Student: The target is UPF0102 protein F2700_09970 from Actinomycetota, possibly just one domain of it: MGRANQVRGAYGEGLVAEWYEARGYTVLDRNWRHGRMGEIDLVVEREPGWVVFCEVKTRSTAAFGHPWEAIGPDKLLRMRRLALAWMADHGRSRDRVRIDAAAVLGGAIEVLHGI

The starting minibinder is: SNEEALKEAILALKHLFNALLKHAKSEEVKKRAAEAFKKYVKELKEFAGKSPEEIKKAANSLWRKFVKEFERINSQ

Folding the sequences together gives this model.
């Protein structure tokens, strides 16, 4: 992945983080990697006892694409495993997990809660 | 195991489907989407006995096809 794509991805993740913060969420973590299993883009929290894990997909064009295409069944299962690992690592195993997906196209953001 | 991989894939598809239905514009869209989704789940079940990798690839492919079909239905 080139530098331009990495900068675009980080910028998109920053926009989504601000989107959550504007809605009362606190960002707990960003780009948390767990070995070869993968990486969690954002970890946020608002309601006590709920930890939210968000996958962010940034698009650079108006080409048709929805957050649903970014998260298939294999990715969802991997995200659930990563979320559980994060919860264990941070002493949160008693709390509940929510998985979200966000799509960023230009400055527009669409977030799907609770997938 | 192969049986566990299939069960996990079907469960993941159902979770994603239920989340996608929240974006359906009407009850008619939900009905059409459910009919289409049932076809894809039936097709995935035909991969019983295949390797976990084959099942994962099929599930991802079927999900992409379903999302495209849902968008066409929901855009009308």
């Amino acid at each position: 992945m080139g530098r331009a794509n990495q900068v675009r991805g980080a910028y998109g993740e920053g926009l989504v983080a601000e989107w959550y913060e504007a809605r009362g969420y606190t960002v707990l973590d960003r780009n948390w990697r767990h070995g070869r299993m993968g990486e969690i883009d954002l970890v946020v929290e608002r309601e006590p006892g709920w930890v939210v894990f968000c996958e962010v997909k940034t698009r650079s064009t108006a080409a048709f694409g929805h957050p649903w295409e970014a998260i298939g069944p294999d990715k969802l299962l991997r995200m659930r495993r990563l979320a559980l690992a994060w919860m264990a690592d941070h002493g949160r195993s008693r709390d509940r997990v929510r998985i979200d997906a966000a799509a960023v196209l230009g400055g527009a953001i669409e977030v799907l809660h609770g997938i | 195991s192969n049986e566990e991989a299939l069960k996990e894939a079907i469960l993941a598809l159902k979770h994603l489907f239920n989340a996608l239905l929240k974006h359906a514009k009407s009850e008619e869209v939900k009905k059409r989407a459910a009919e289409a989704f049932k076809k894809y789940v039936k097709e995935l079940k035909e991969f019983a006995g295949k390797s976990p990798e084959e099942i994962k690839k099929a599930a991802n492919s079927l999900w992409r096809k379903f999302v495209k079909e849902f968008e066409r239905i929901n855009s009308q």

Where do they meet?

Tutor: Binder helices 1 and 3 cover the target from H66 to R80, plus a strand and loop from E110 to I115. Binder A12, L13, L16 and A59 surround target P73, while L20 and V67 touch target W68. Binder W63 hydrogen-bonds to the backbone of W68 and I71. All structures and outcomes here are computed predictions, not measurements.

Student: I need binding at least as good as the start. Does L20→F + W63→N clear that bar?

Tutor: No, it is predicted to fall far short, with no reliable docking. Binder L20 loses its place against target W68, and asparagine is probably too small to replace W63 over G72 and P73. Either substitution could be responsible.

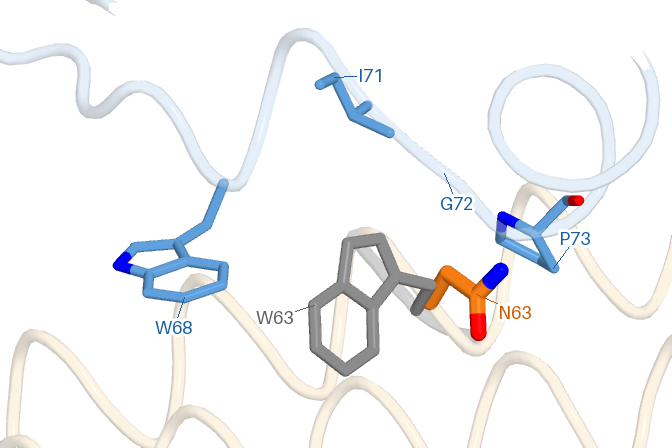
W63→N overlaid on the earlier pose near target W68, I71, G72 and P73, with the old side chain gray, the new orange and target residues blue. Dashes in these pictures mark polar contacts in a single prediction; the text follows the consensus of the predictions, so the two can differ.

Student: Would A12→F + L20→A bind any differently?

Tutor: Yes, far more weakly in the prediction, and the pose is uncertain. Phenylalanine may crowd target P73 and L77, where A12 fits, while alanine at binder position 20 may leave W68 uncovered.

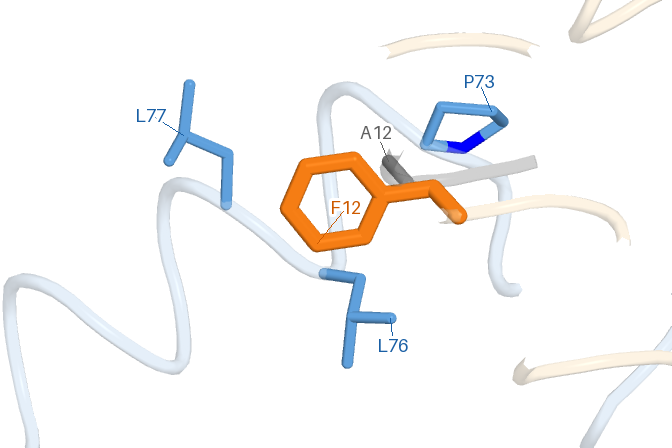
A12→F beside target P73, L76 and L77.

Student: What verdict would you give H23→K + K39→N?

Tutor: Favorable; predicted binding rises sharply. Binder H23 touches target W68 and L112, whereas lysine keeps L112 and hydrogen-bonds to the V111 backbone. Its long, flexible chain seems suited to reaching that strand. Binder L16 also gains target I115. Position 39 has no lasting contact either way, so K23 is the likelier cause, though it isn't tested alone. This becomes the working design.

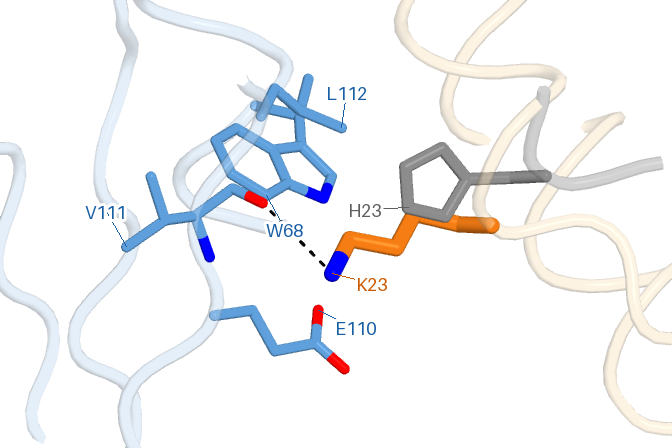
H23→K beside target W68, E110, V111 and L112.

Student: What's the binding verdict on K56→M?

Tutor: Favorable: stronger predicted binding. Binder K56 only grazes target D74, but methionine rests against both P73 and D74, suggesting that an uncharged, greasy chain suits the proline's edge. Elsewhere, binder K23 gains a salt bridge to target E110, and K22 a hydrogen bond to the H113 backbone. M56 joins the working design.

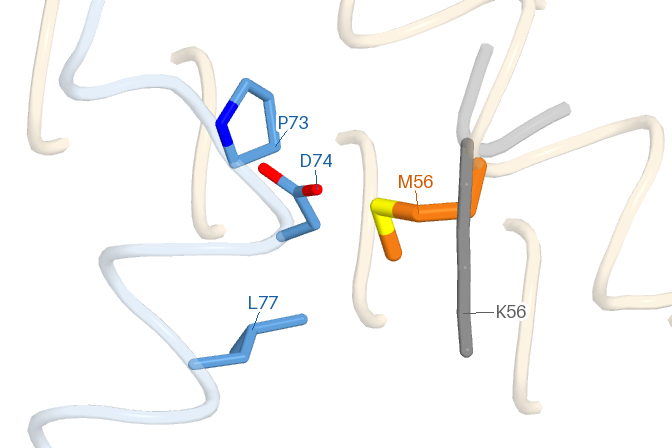
K56→M beside target P73, D74 and L77.

Student: Does A12→P + L16→I reduce binding?

Tutor: Yes, the predicted drop is large. Both binder positions leave target P73: P12 moves to L76, and I16 to W68 and I71. Proline lacks the backbone NH a helix needs, and isoleucine branches close to the backbone, so either might shift helix 1.

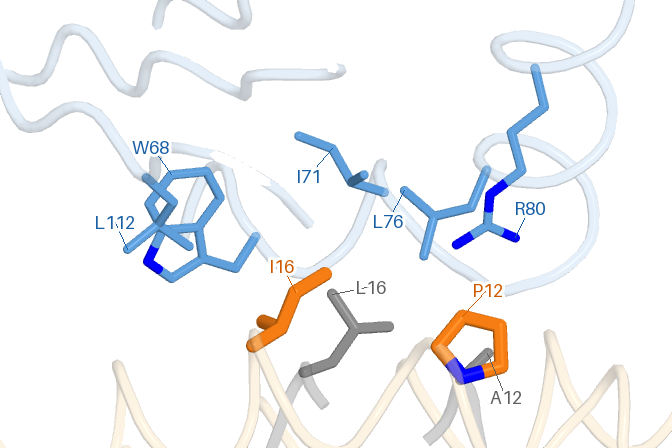
A12→P + L16→I, with the old binder overlaid on the new pose, near target W68, I71, L76, R80 and L112.

Student: Does L16→F + V67→Y at least match the working design?

Tutor: No, it is expected to fall well short. Binder F16 keeps leucine's partners and adds target I71, while Y67 trades W68 for packing and a hydrogen bond with H66. However, binder W63 loses its bond to the W68 backbone. The larger rings may push it out of position.

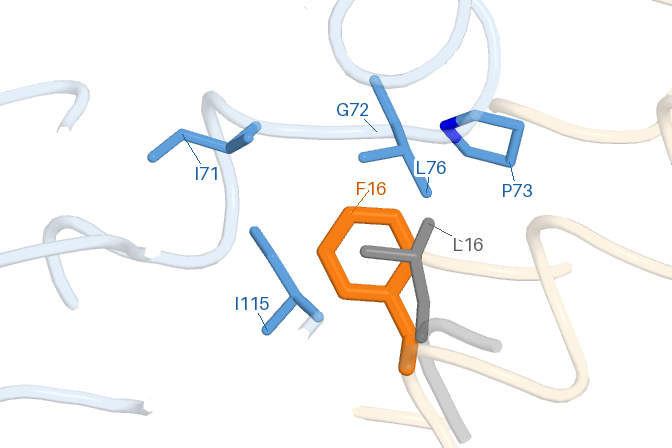
L16→F beside target I71, G72, P73, L76 and I115.

Student: Would A19→L + R64→K change binding?

Tutor: Yes, it is modelled as much weaker. Binder L19 adds target W68 to alanine's contact with I115, but L16 loses I115, perhaps displaced by the added bulk. Binder K64 also drops arginine's contact with target E69, despite carrying the same charge.

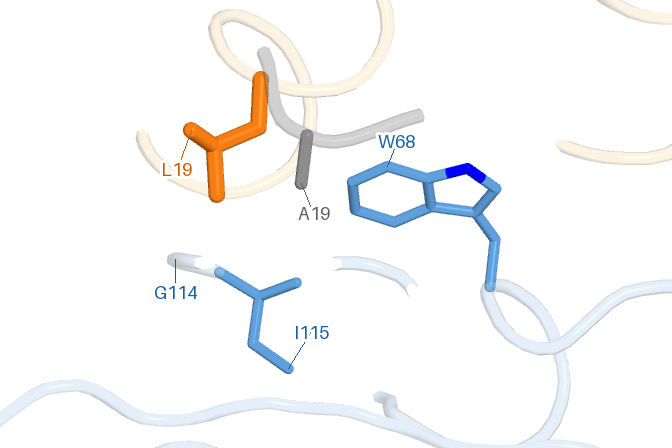
A19→L beside target W68, G114 and I115.

Student: How would you judge A19→I + L20→W?

Tutor: Unfavorable; predicted binding goes down. Binder I19 stays on target I115, and W20 extends from W68 to E69. Yet binder L16 again loses I115, and K22 its bond to H113. Larger side chains here seem to rearrange the fit without improving it.

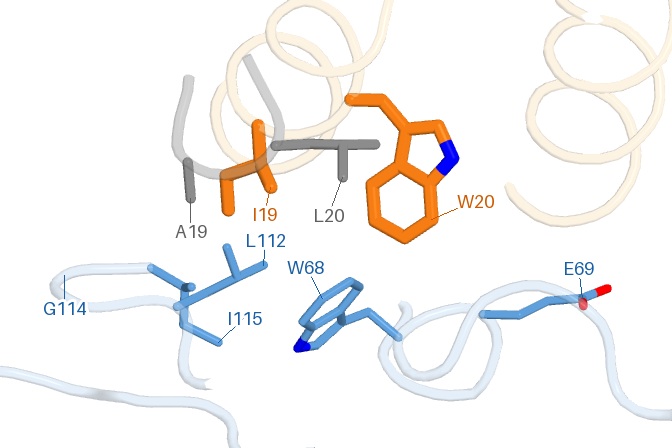
A19→I + L20→W beside target W68, E69, L112, G114 and I115.

Student: And the verdict on E8→D + L16→A?

Tutor: Unfavorable: far weaker predicted binding. Binder L16 spans target G72, P73, L76 and I115, whereas alanine only brushes I71 and L76, probably leaving a hydrophobic gap. The shorter D8 also hardly reaches target L77, which E8 lies against.

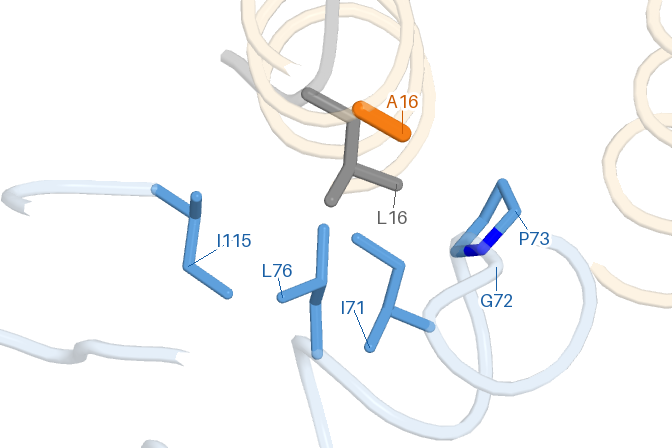
L16→A beside target I71, G72, P73, L76 and I115.

Student: Does W63→M reduce binding?

Tutor: Yes, drastically in the prediction, which finds no dependable pose. Binder W63 lies across target E69, G72 and P73 while bonding to the backbone of W68 and I71. Methionine is hydrophobic too, but offers neither the broad ring nor its NH donor.

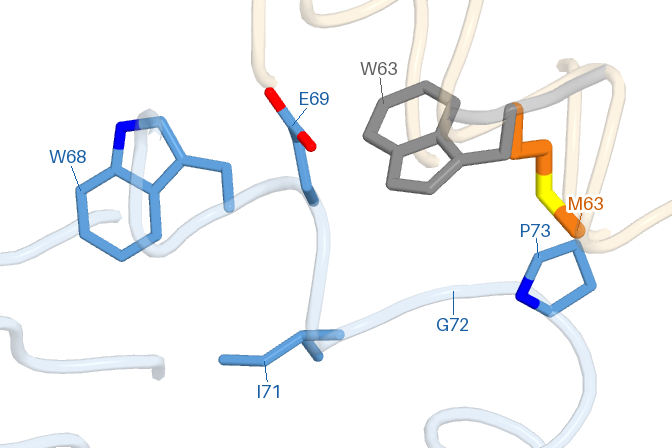
W63→M overlaid on the earlier pose near target W68, E69, I71, G72 and P73.

Student: Is A59→H at least as good as the working design?

Tutor: No, it is predicted to be far worse, without a trustworthy binding position. Binder A59 sets its methyl group against target P73, and there is probably no room for a histidine ring.

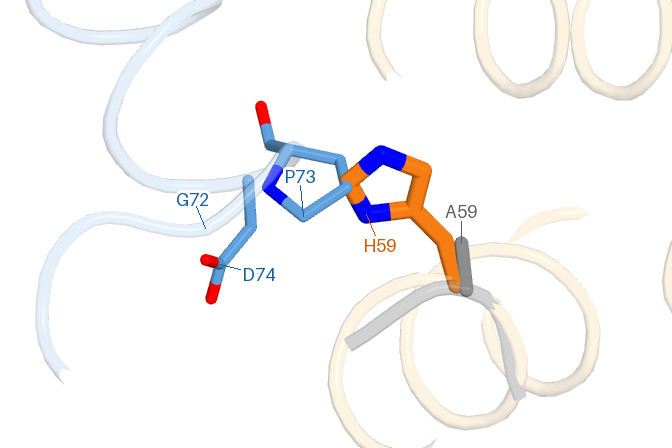
A59→H overlaid on the earlier pose near target G72, P73 and D74.

Student: Would A9→M + A19→V bind differently?

Tutor: Yes, much more weakly by prediction. Binder M9 settles on target P73, which alanine scarcely reaches, and V19 adds W68. But binder L16 loses I115, as in every variant enlarging position 19. That pattern suggests crowding, although each includes another substitution.

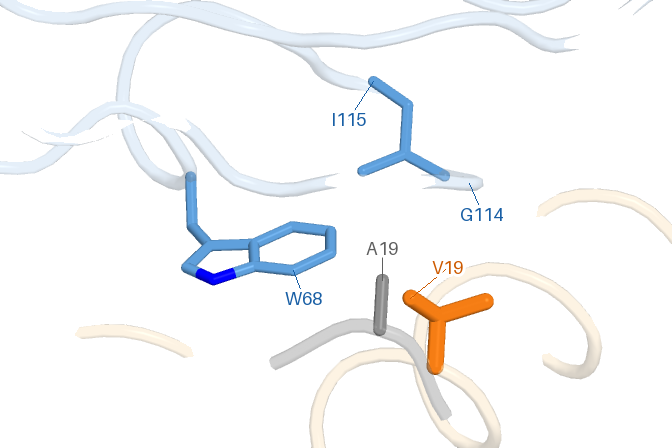
A19→V beside target W68, G114 and I115.

Student: What verdict would you give W63→L?

Tutor: Unfavorable; computed binding falls steeply, and the placement is uncertain. Like methionine, leucine cannot reproduce tryptophan's side-chain hydrogen bonding or its flat cover over target G72 and P73. Hydrophobicity alone appears insufficient.

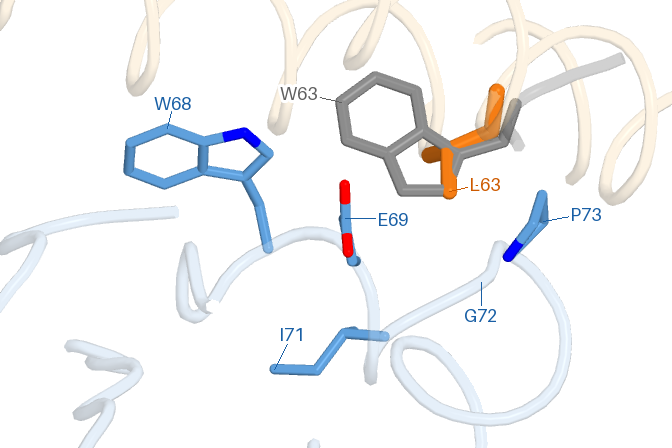
W63→L beside target W68, E69, I71, G72 and P73.

Student: What's the binding verdict on S61→E + E71→M?

Tutor: Favorable: stronger predicted binding. Binder E71 touches target H66 but sits near the like-charged E69. Methionine removes that likely repulsion, keeps H66 and adds W68, while binder K68 forms a salt bridge with E69. Position 61 has no stable target contact, so M71 is the more plausible, though unisolated, cause. Binder K22's bond to H113 disappears here too, so it seems dispensable. Both substitutions enter the working design.

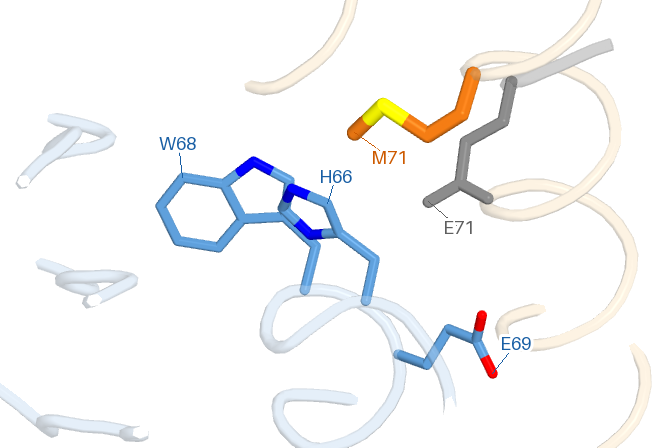
E71→M beside target H66, W68 and E69.

Student: Does V41→I + K68→R reduce binding?

Tutor: No, predicted binding holds. Arginine preserves binder K68's packing and salt bridge with target E69, and position 41 stays off the interface. With no clear gain, the working design is unchanged.

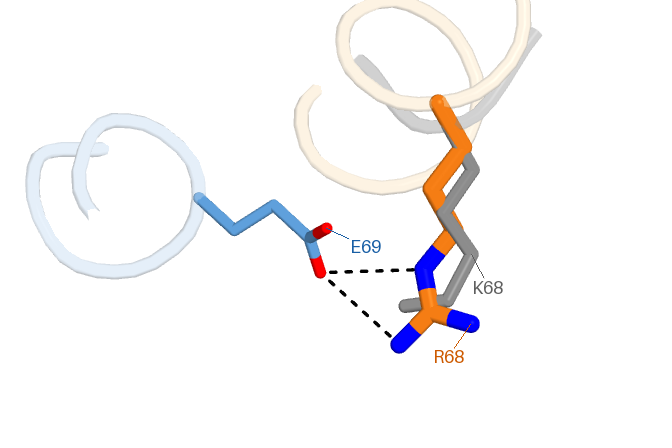
K68→R beside target E69.

Student: Does E8→W + M56→R hold up against the working design?

Tutor: No, it is predicted to fall short. Binder W8 gives up target L77 and merely skims R80, and A12 loses L77 too. Binder R56 keeps D74 but loses methionine's contact with P73. As with lysine, a positive charge here seems a poor substitute for nonpolar packing, though W8 may share the blame.

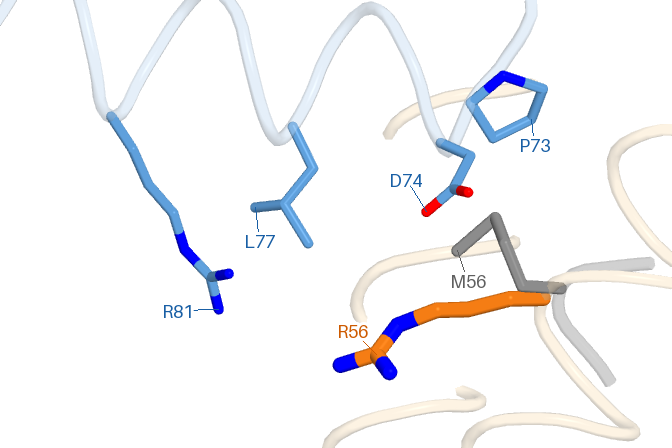
M56→R beside target P73, D74, L77 and R81.

Student: Would E43→K + K68→R make any difference?

Tutor: No, essentially none is predicted. Binder position 43 makes no persistent target contact, and R68 again pairs with target E69 as lysine does. Neither substitution is kept.

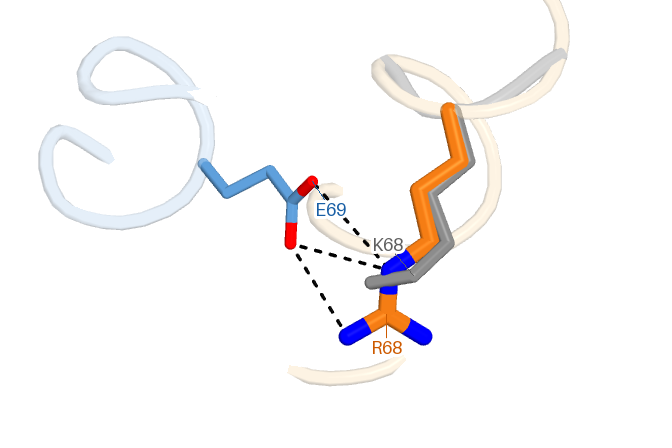
K68→R beside target E69.

Student: Which design is best overall?

Tutor: The one carrying H23→K + K39→N + K56→M + S61→E + E71→M. Its interface is confidently modelled, and it is predicted to bind far better than the start: SNEEALKEAILALKHLFNALLKKAKSEEVKKRAAEAFKNYVKELKEFAGKSPEEIMKAANELWRKFVKEFMRINSQ

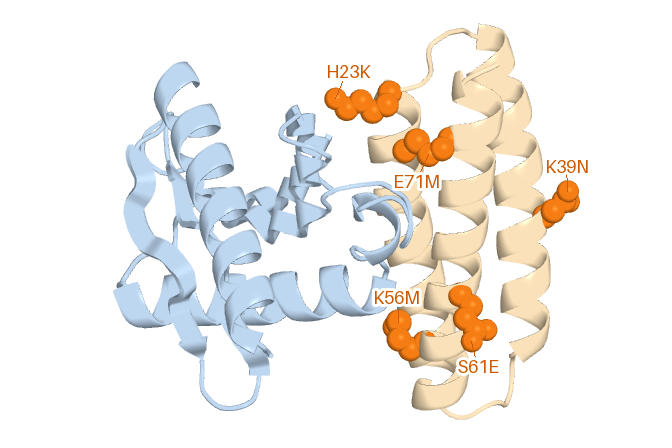
The final complex, with the target pale blue, the binder pale orange and side chains changed from the start as orange spheres.

Student: So what does this target want from a binder?

Tutor: The predictions favor close, mostly nonpolar packing around target P73 and W68. The clearest requirements are binder W63, with its ring and backbone bonds, and a small residue at 59. Variants with paired substitutions also support keeping alanine at 12 and 19 and leucine at 16 and 20.

Around that core, they favor lysine at binder position 23 by target L112, methionine at 56 against P73, and methionine at 71 against H66 and W68. Either lysine or arginine at 68 suits target E69. Avoid replacing W63, enlarging the buried alanines, hollowing out position 16, putting proline in helix 1, or placing a negative charge beside target E69.